Acylphosphatase from a Candidatus Beckwithbacteria bacterium presents a mixed chemical problem: a helix carrying exposed phenylalanines and a leucine, flanked by glycines, lysines and arginines. A binder here meets greasy surface, bare backbone and positive charge side by side. All structures and binding effects described here were computed, and would need experiments to confirm them.

Target sequence: MKKHLNITITGRVQGVGFRFFVKSLATKFNLSGFVKNQINGSVYLEIEGDTPNIEEFLVKIKQGPRNAKVQDFKIEEVKIKNFASFEILR

Starting minibinder, 64 residues: MTIEEAEKLGLSEGAYEYKDEDGNERYLVIVKVGKNVKLKFYDEDDNELTLDESEVEKVIDLVR

Modelled complex:
């Protein structure tokens, strides 16, 4: 069953390769959506795909990259939007 | 590179930041895929970089 999650990650999460890690994991787990840095210093992503793959993805990104310090991890499930690919946005 | 080879080098799945020889900010991403790891390199402008074997070995030494 496909799900769509909106995720906001706060902490020391920009400038540490987080977006690249997210994209590589999304590709690995065959997920679509996007990831971007937000002006307030957070990382925002939307992810879409099969629930088991999303669950594996979440385990990995909650750890974060080596130099990241994740303070909060907010998740909201919303309606499927049918993204075609996974993209890094600026 | 196999996951076993990466583990022997002290590399794990994740993202690493380093500086190249000219002092530019760089990123290495390691993701496990099947029995292998995939290494990807990026600059600070989000461009993916292609490194030769010698360059890859230097980066591995910097981050491990």
């Amino acid at each position: 069953m496909k799900k769509h999650l909106n995720i906001t990650i706060t902490g020391r999460v920009q400038g540490v390769g987080f977006r690249f890690f997210v994209k590589s994991l999304a590709t690995k787990f065959n997920l679509s959506g996007f990831v971007k840095n937000q002006i307030n210093g957070s990382v925002y992503l939307e992810i879409e795909g099969d629930t088991p793959n999303i669950e594996e993805f979440l385990v990995k990104i909650k750890q974060g990259p080596r130099n990241a310090k994740v303070q909060d991890f907010k998740i909201e499930e919303v309606k499927i939007k049918n993204f075609a690919s996974f993209e890094i946005l600026r | 590179m196999t996951i076993e080879e990466a583990e022997k080098l002290g590399l794990s799945e994740g993202a690493y930041e380093y500086k190249d020889e000219d002092g530019n900010e760089r990123y290495l991403v390691i993701v496990k895929v099947g029995k292998n790891v995939k290494l990807k390199f990026y600059d600070e402008d989000d461009n993916e970089l292609t490194l030769d074997e010698s360059e890859v070995e230097k980066v591995i030494d910097l981050v491990r």

The binder laid its sheet across the site. On its second strand, Y27 covered the target's G15–G17 loop and F20, V29 met target F20 and F21, and V31 met target S24, L25 and K28. From the binder's loops, E13 formed salt bridges with target K28 and K60, and D46 with target R19 and R90. Each variant was made from and compared with the working design, the best one so far.

The first variant, I30L with D46I, ranked far worse and could not be placed reliably on the target. Binder I30 had only grazed target F21, whereas D46 had paired with the arginines and rested against target F20. Removing that charge was the likelier cause.

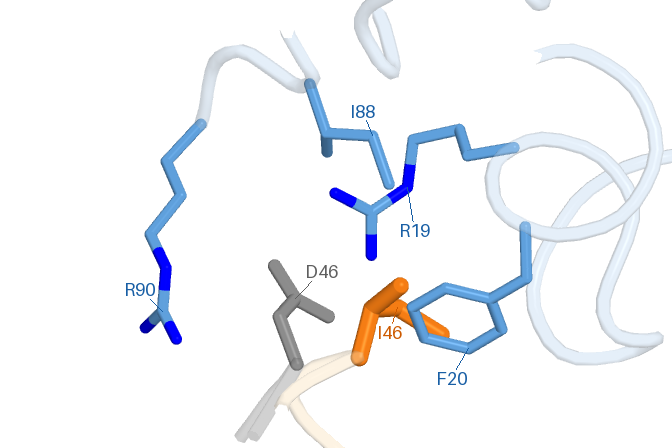
D46I laid onto the earlier pose, with the old side chain gray, the new one orange, and target R19, F20, I88 and R90 blue. In every panel, a dashed line is a polar contact in that particular model; the description keeps to bonds found in a majority of the models.

Pairing I3V with D46I also ranked far worse, again with no dependable complex. I3, in the binder's first helix, had made no lasting contact, which strengthened the suspicion that isoleucine was a poor substitute for aspartate beside the target's arginines.

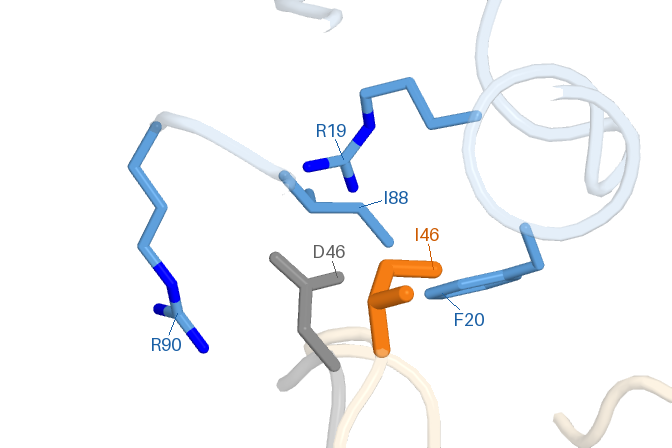
D46I on the earlier pose, near target R19, F20 and R90.

E17Q and V31N together ranked far worse, leaving the binding mode uncertain. E17, on the binder's first strand, had hydrogen-bonded to target N67. Glutamine could in principle do likewise, but asparagine at 31 would put a polar amide against target L25, plausibly the greater cost.

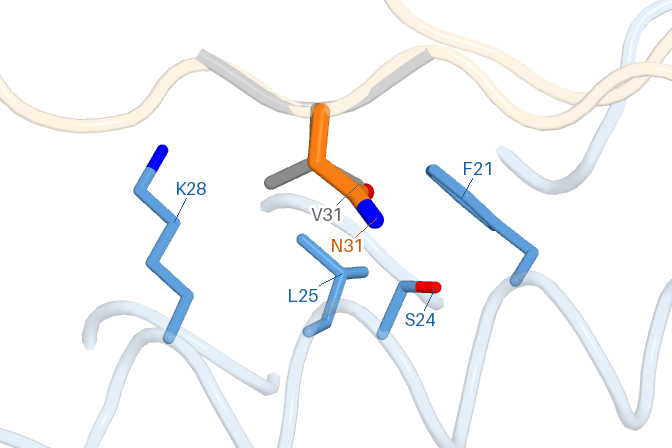
V31N on the earlier pose, facing target F21, S24, L25 and K28.

The variant carrying E17D and V63I ranked far worse. No convincing complex emerged, though both mutations were conservative. The shorter aspartate may have fallen short of target N67, or the extra bulk in the binder's second helix may have disturbed the backbone hydrogen bond from V63 to target R66.

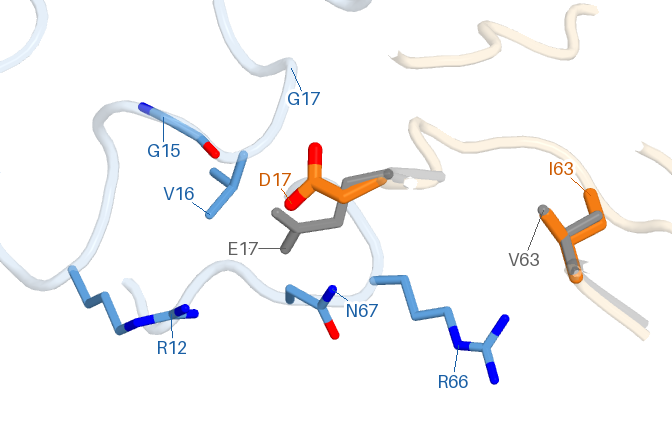
E17D and V63I on the earlier pose, with target R12, G15–G17, R66 and N67.

With A15H and K32W, the design ranked far worse and its placement became unreliable. Binder A15 had nestled against target G17 and P65, bonding backbone to backbone with R66, so histidine probably lacked room. Binder K32 had held target K28 through a backbone hydrogen bond, though tryptophan could have contributed to the drop.

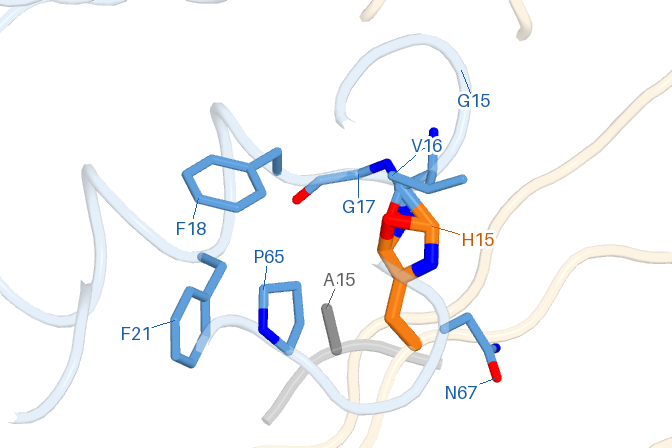
A15H among target G15–F18, F21, P65 and N67.

E25K with K40T ranked better and became the working design. On the binder's second strand, E25 had lacked a steady partner, while K25 hydrogen-bonded to the backbone of target G15. Lysine can donate to a carbonyl where glutamate cannot, which may explain the gain. Position 40, on the third strand, only brushed target S24 before and after, and binder A15 lost its backbone bond to target R66.

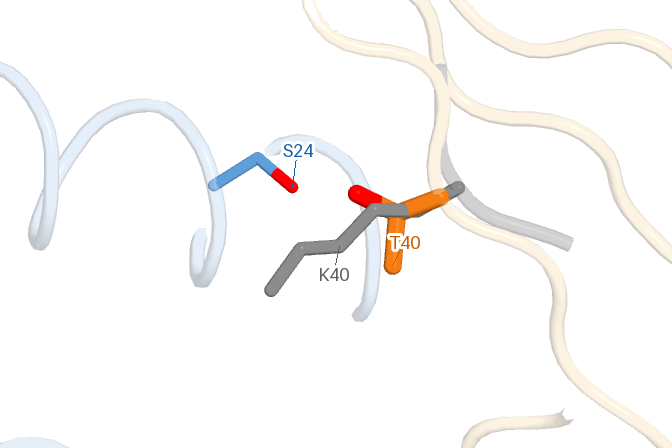
K40T beside target S24.

Adding Y16I and K32F gave a variant that ranked better, and both were kept. Binder I16 lay against target R66 as tyrosine had, and F32 preserved the backbone bond to target K28. Binder A15 regained its bond to target R66, while E17 lost its bond to target N67. Isoleucine's preference for strands may have helped, but the contacts offered no clear explanation.

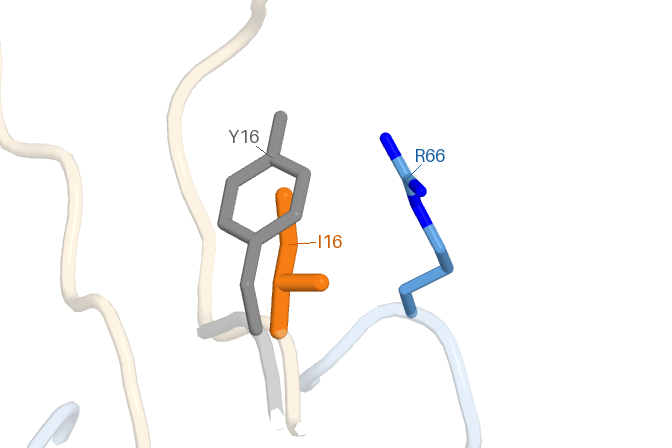
Y16I beside target R66.

F32W combined with D43G ranked far worse, with no trustworthy placement. D43, in a binder loop, had scarcely reached target F20, but glycine may have loosened the approach to D46. Tryptophan at 32 had now accompanied both this drop and an earlier one, without being tested alone.

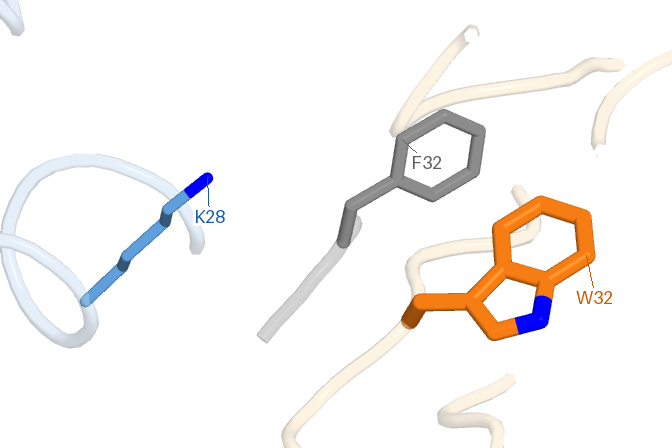
F32W on the earlier pose, next to target K28.

Next came I30L and V31I, which ranked better and were carried forward. Binder I31 kept valine's contacts with target S24, L25 and K28 and also reached F21, suggesting that its extra carbon filled hydrophobic space along the helix. Binder L30 made no steady contact. Its acceptance here pointed further toward D46I as the trouble in the first variant.

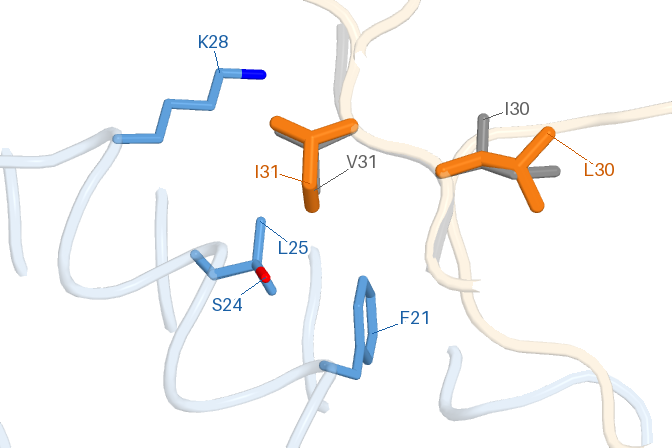
V31I and I30L with target F21, S24, L25 and K28.

A variant with E13W and Y42F ranked far worse and yielded no reliable complex. Tryptophan removed the charge that had paired with target K28 and K60. Y42, on the binder's third strand, had leaned on target F20, and phenylalanine retained that ring, so E13W seemed the more disruptive mutation, though the lost hydroxyl could have mattered.

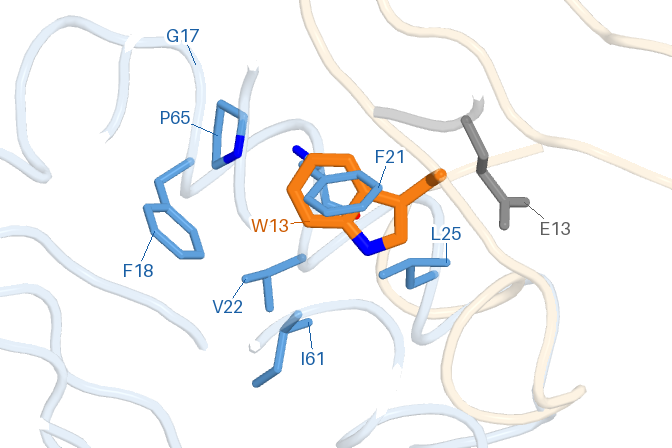
E13W on the earlier pose, among target F18, F21, V22, L25, I61 and P65.

I16F plus D46E ranked far worse. Binder F16 still rested on target R66. In the working design D46 now bridged only to target R19, whereas the longer E46 reached R90 too and stayed against F20. These contacts did not explain the decline, and they showed that an added salt bridge need not improve predicted binding.

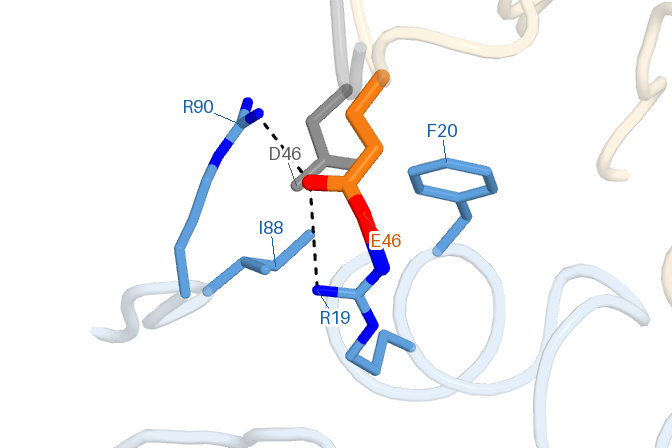
D46E with target R19, F20, I88 and R90.

Introducing E17Y and Y42D made the design rank far worse, its position on the target unresolved. Binder E17 had by then only skimmed target R12, G15, V16 and N67, and tyrosine may have crowded those loops. Aspartate at 42 replaced an aromatic partner of target F20 with a charge, probably a poor exchange.

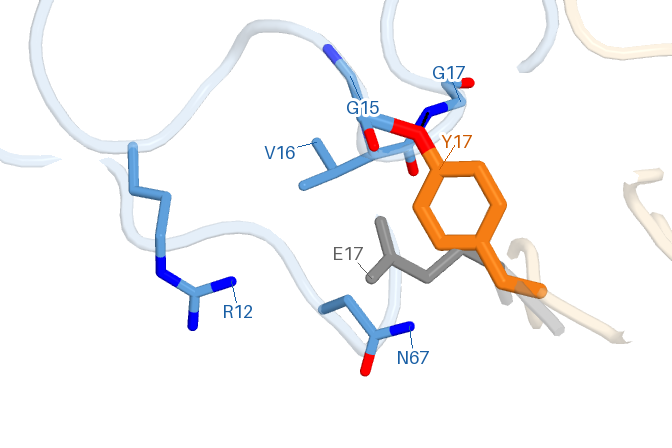
E17Y near target R12, G15–G17 and N67.

K25D with I31V ranked worse. Binder D25 lost the hydrogen bond to target G15, and V31 no longer reached target F21. Contacts gained in earlier steps thus vanished together, supporting their value without showing which mattered more.

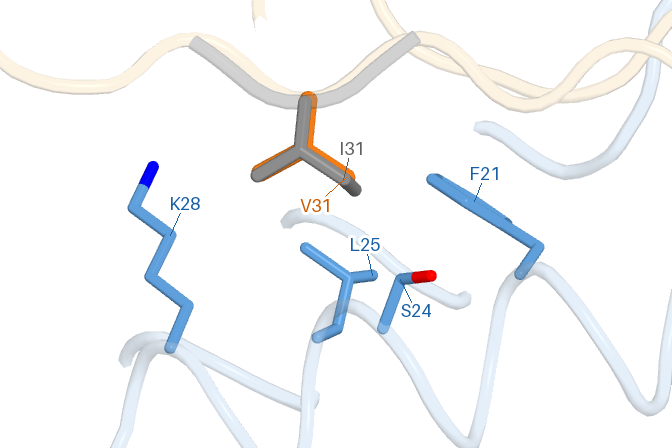
I31V facing target F21, S24, L25 and K28.

The G34D and D46E variant ranked worse. Binder loop position 34 had no lasting target contact in either form, and E46 again added a salt bridge to target R90. The contacts left the result unexplained, though both glutamate variants falling behind hinted that aspartate's length suited this loop.

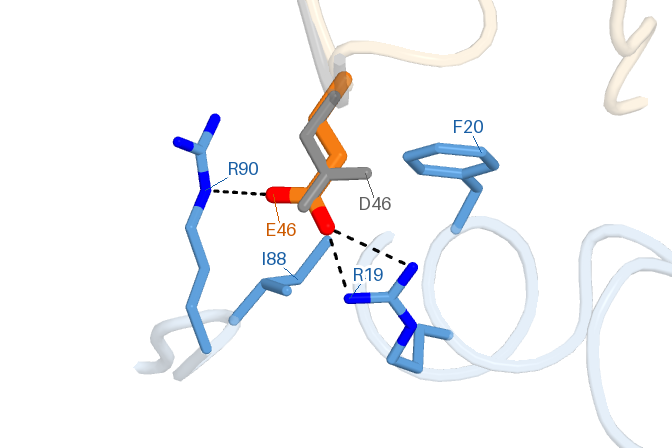
D46E alongside target R19, F20 and R90.

When F32I was joined by D43N, the design ranked far worse. Binder I32 kept the backbone bond to target K28, and N43 remained at the fringe of target F20. Elsewhere, binder Y27 slipped off target G15 while D46 gained contact with target I88, shifts that hardly accounted for so large a fall.

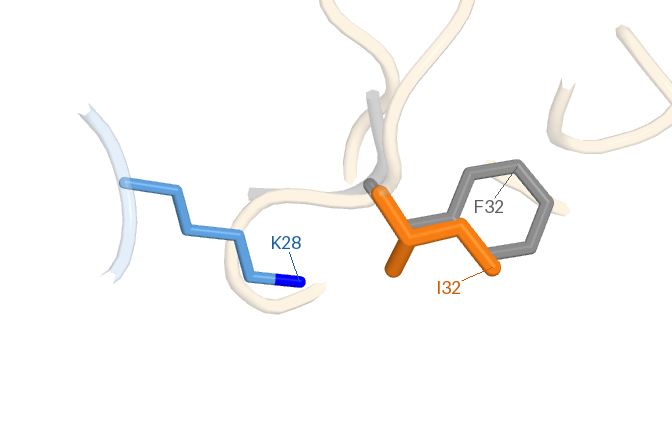
F32I next to target K28.

E13Y together with I16W ranked worse. Binder Y13 traded the salt bridges for packing against target F21, L25, K28 and K60, and binder G14 and L30 gained backbone hydrogen bonds to target S24. However, W16 lost hold of target R66, and binder A15 left target G17, P65 and R66 for F20. New contact with the helix apparently did not repay the loss at the target's loops.

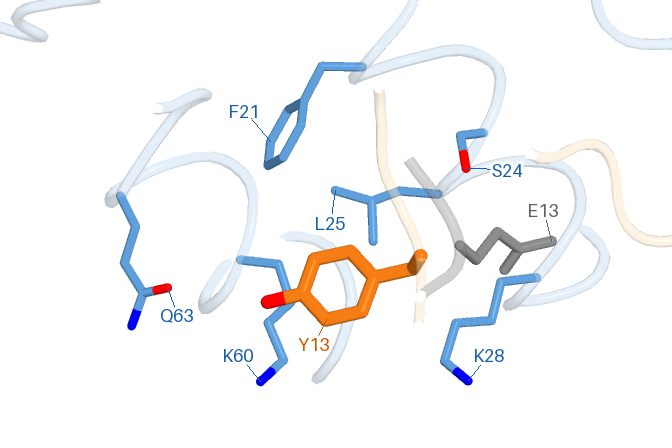
E13Y, with the old binder laid onto the new pose, among target F21, S24, L25, K28, K60 and Q63.

The best design overall carried Y16I, E25K, I30L, V31I, K32F and K40T. It ranked far better than the start, with a confidently predicted interface.

Final sequence: MTIEEAEKLGLSEGAIEYKDEDGNKRYLVLIFVGKNVKLTFYDEDDNELTLDESEVEKVIDLVR

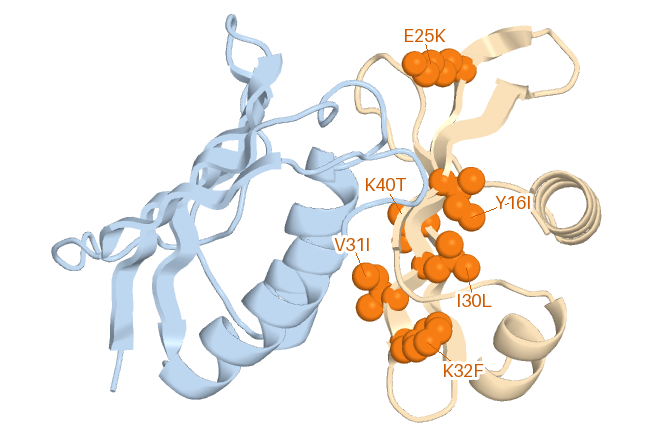
The final complex, with the target pale blue, the binder pale orange and side chains that differ from the start as orange spheres.

The predictions favored a hydrophobic sheet face over the target's F20, F21 and L25, built from aromatic Y27 and Y42 and branched V29 and I31. Around it they favored acids facing the target's basic residues, E13 at K28 and K60 and D46 at R19, and a hydrogen-bond donor, K25, at the backbone of target G15. Small A15 fitted against the target's loops, I16 rested on target R66, and binder positions 15, 32 and 63 supplied backbone hydrogen bonds.

Because mutations came in pairs, individual preferences remained inferences. With that caution, the predictions argued against replacing the binder's acids at 13 and 46, even with glutamate at 46, and against bulk at 15 or small polar side chains at 31 and 42. Variants that altered E17 or D43, or placed tryptophan at 32, also consistently ranked far worse.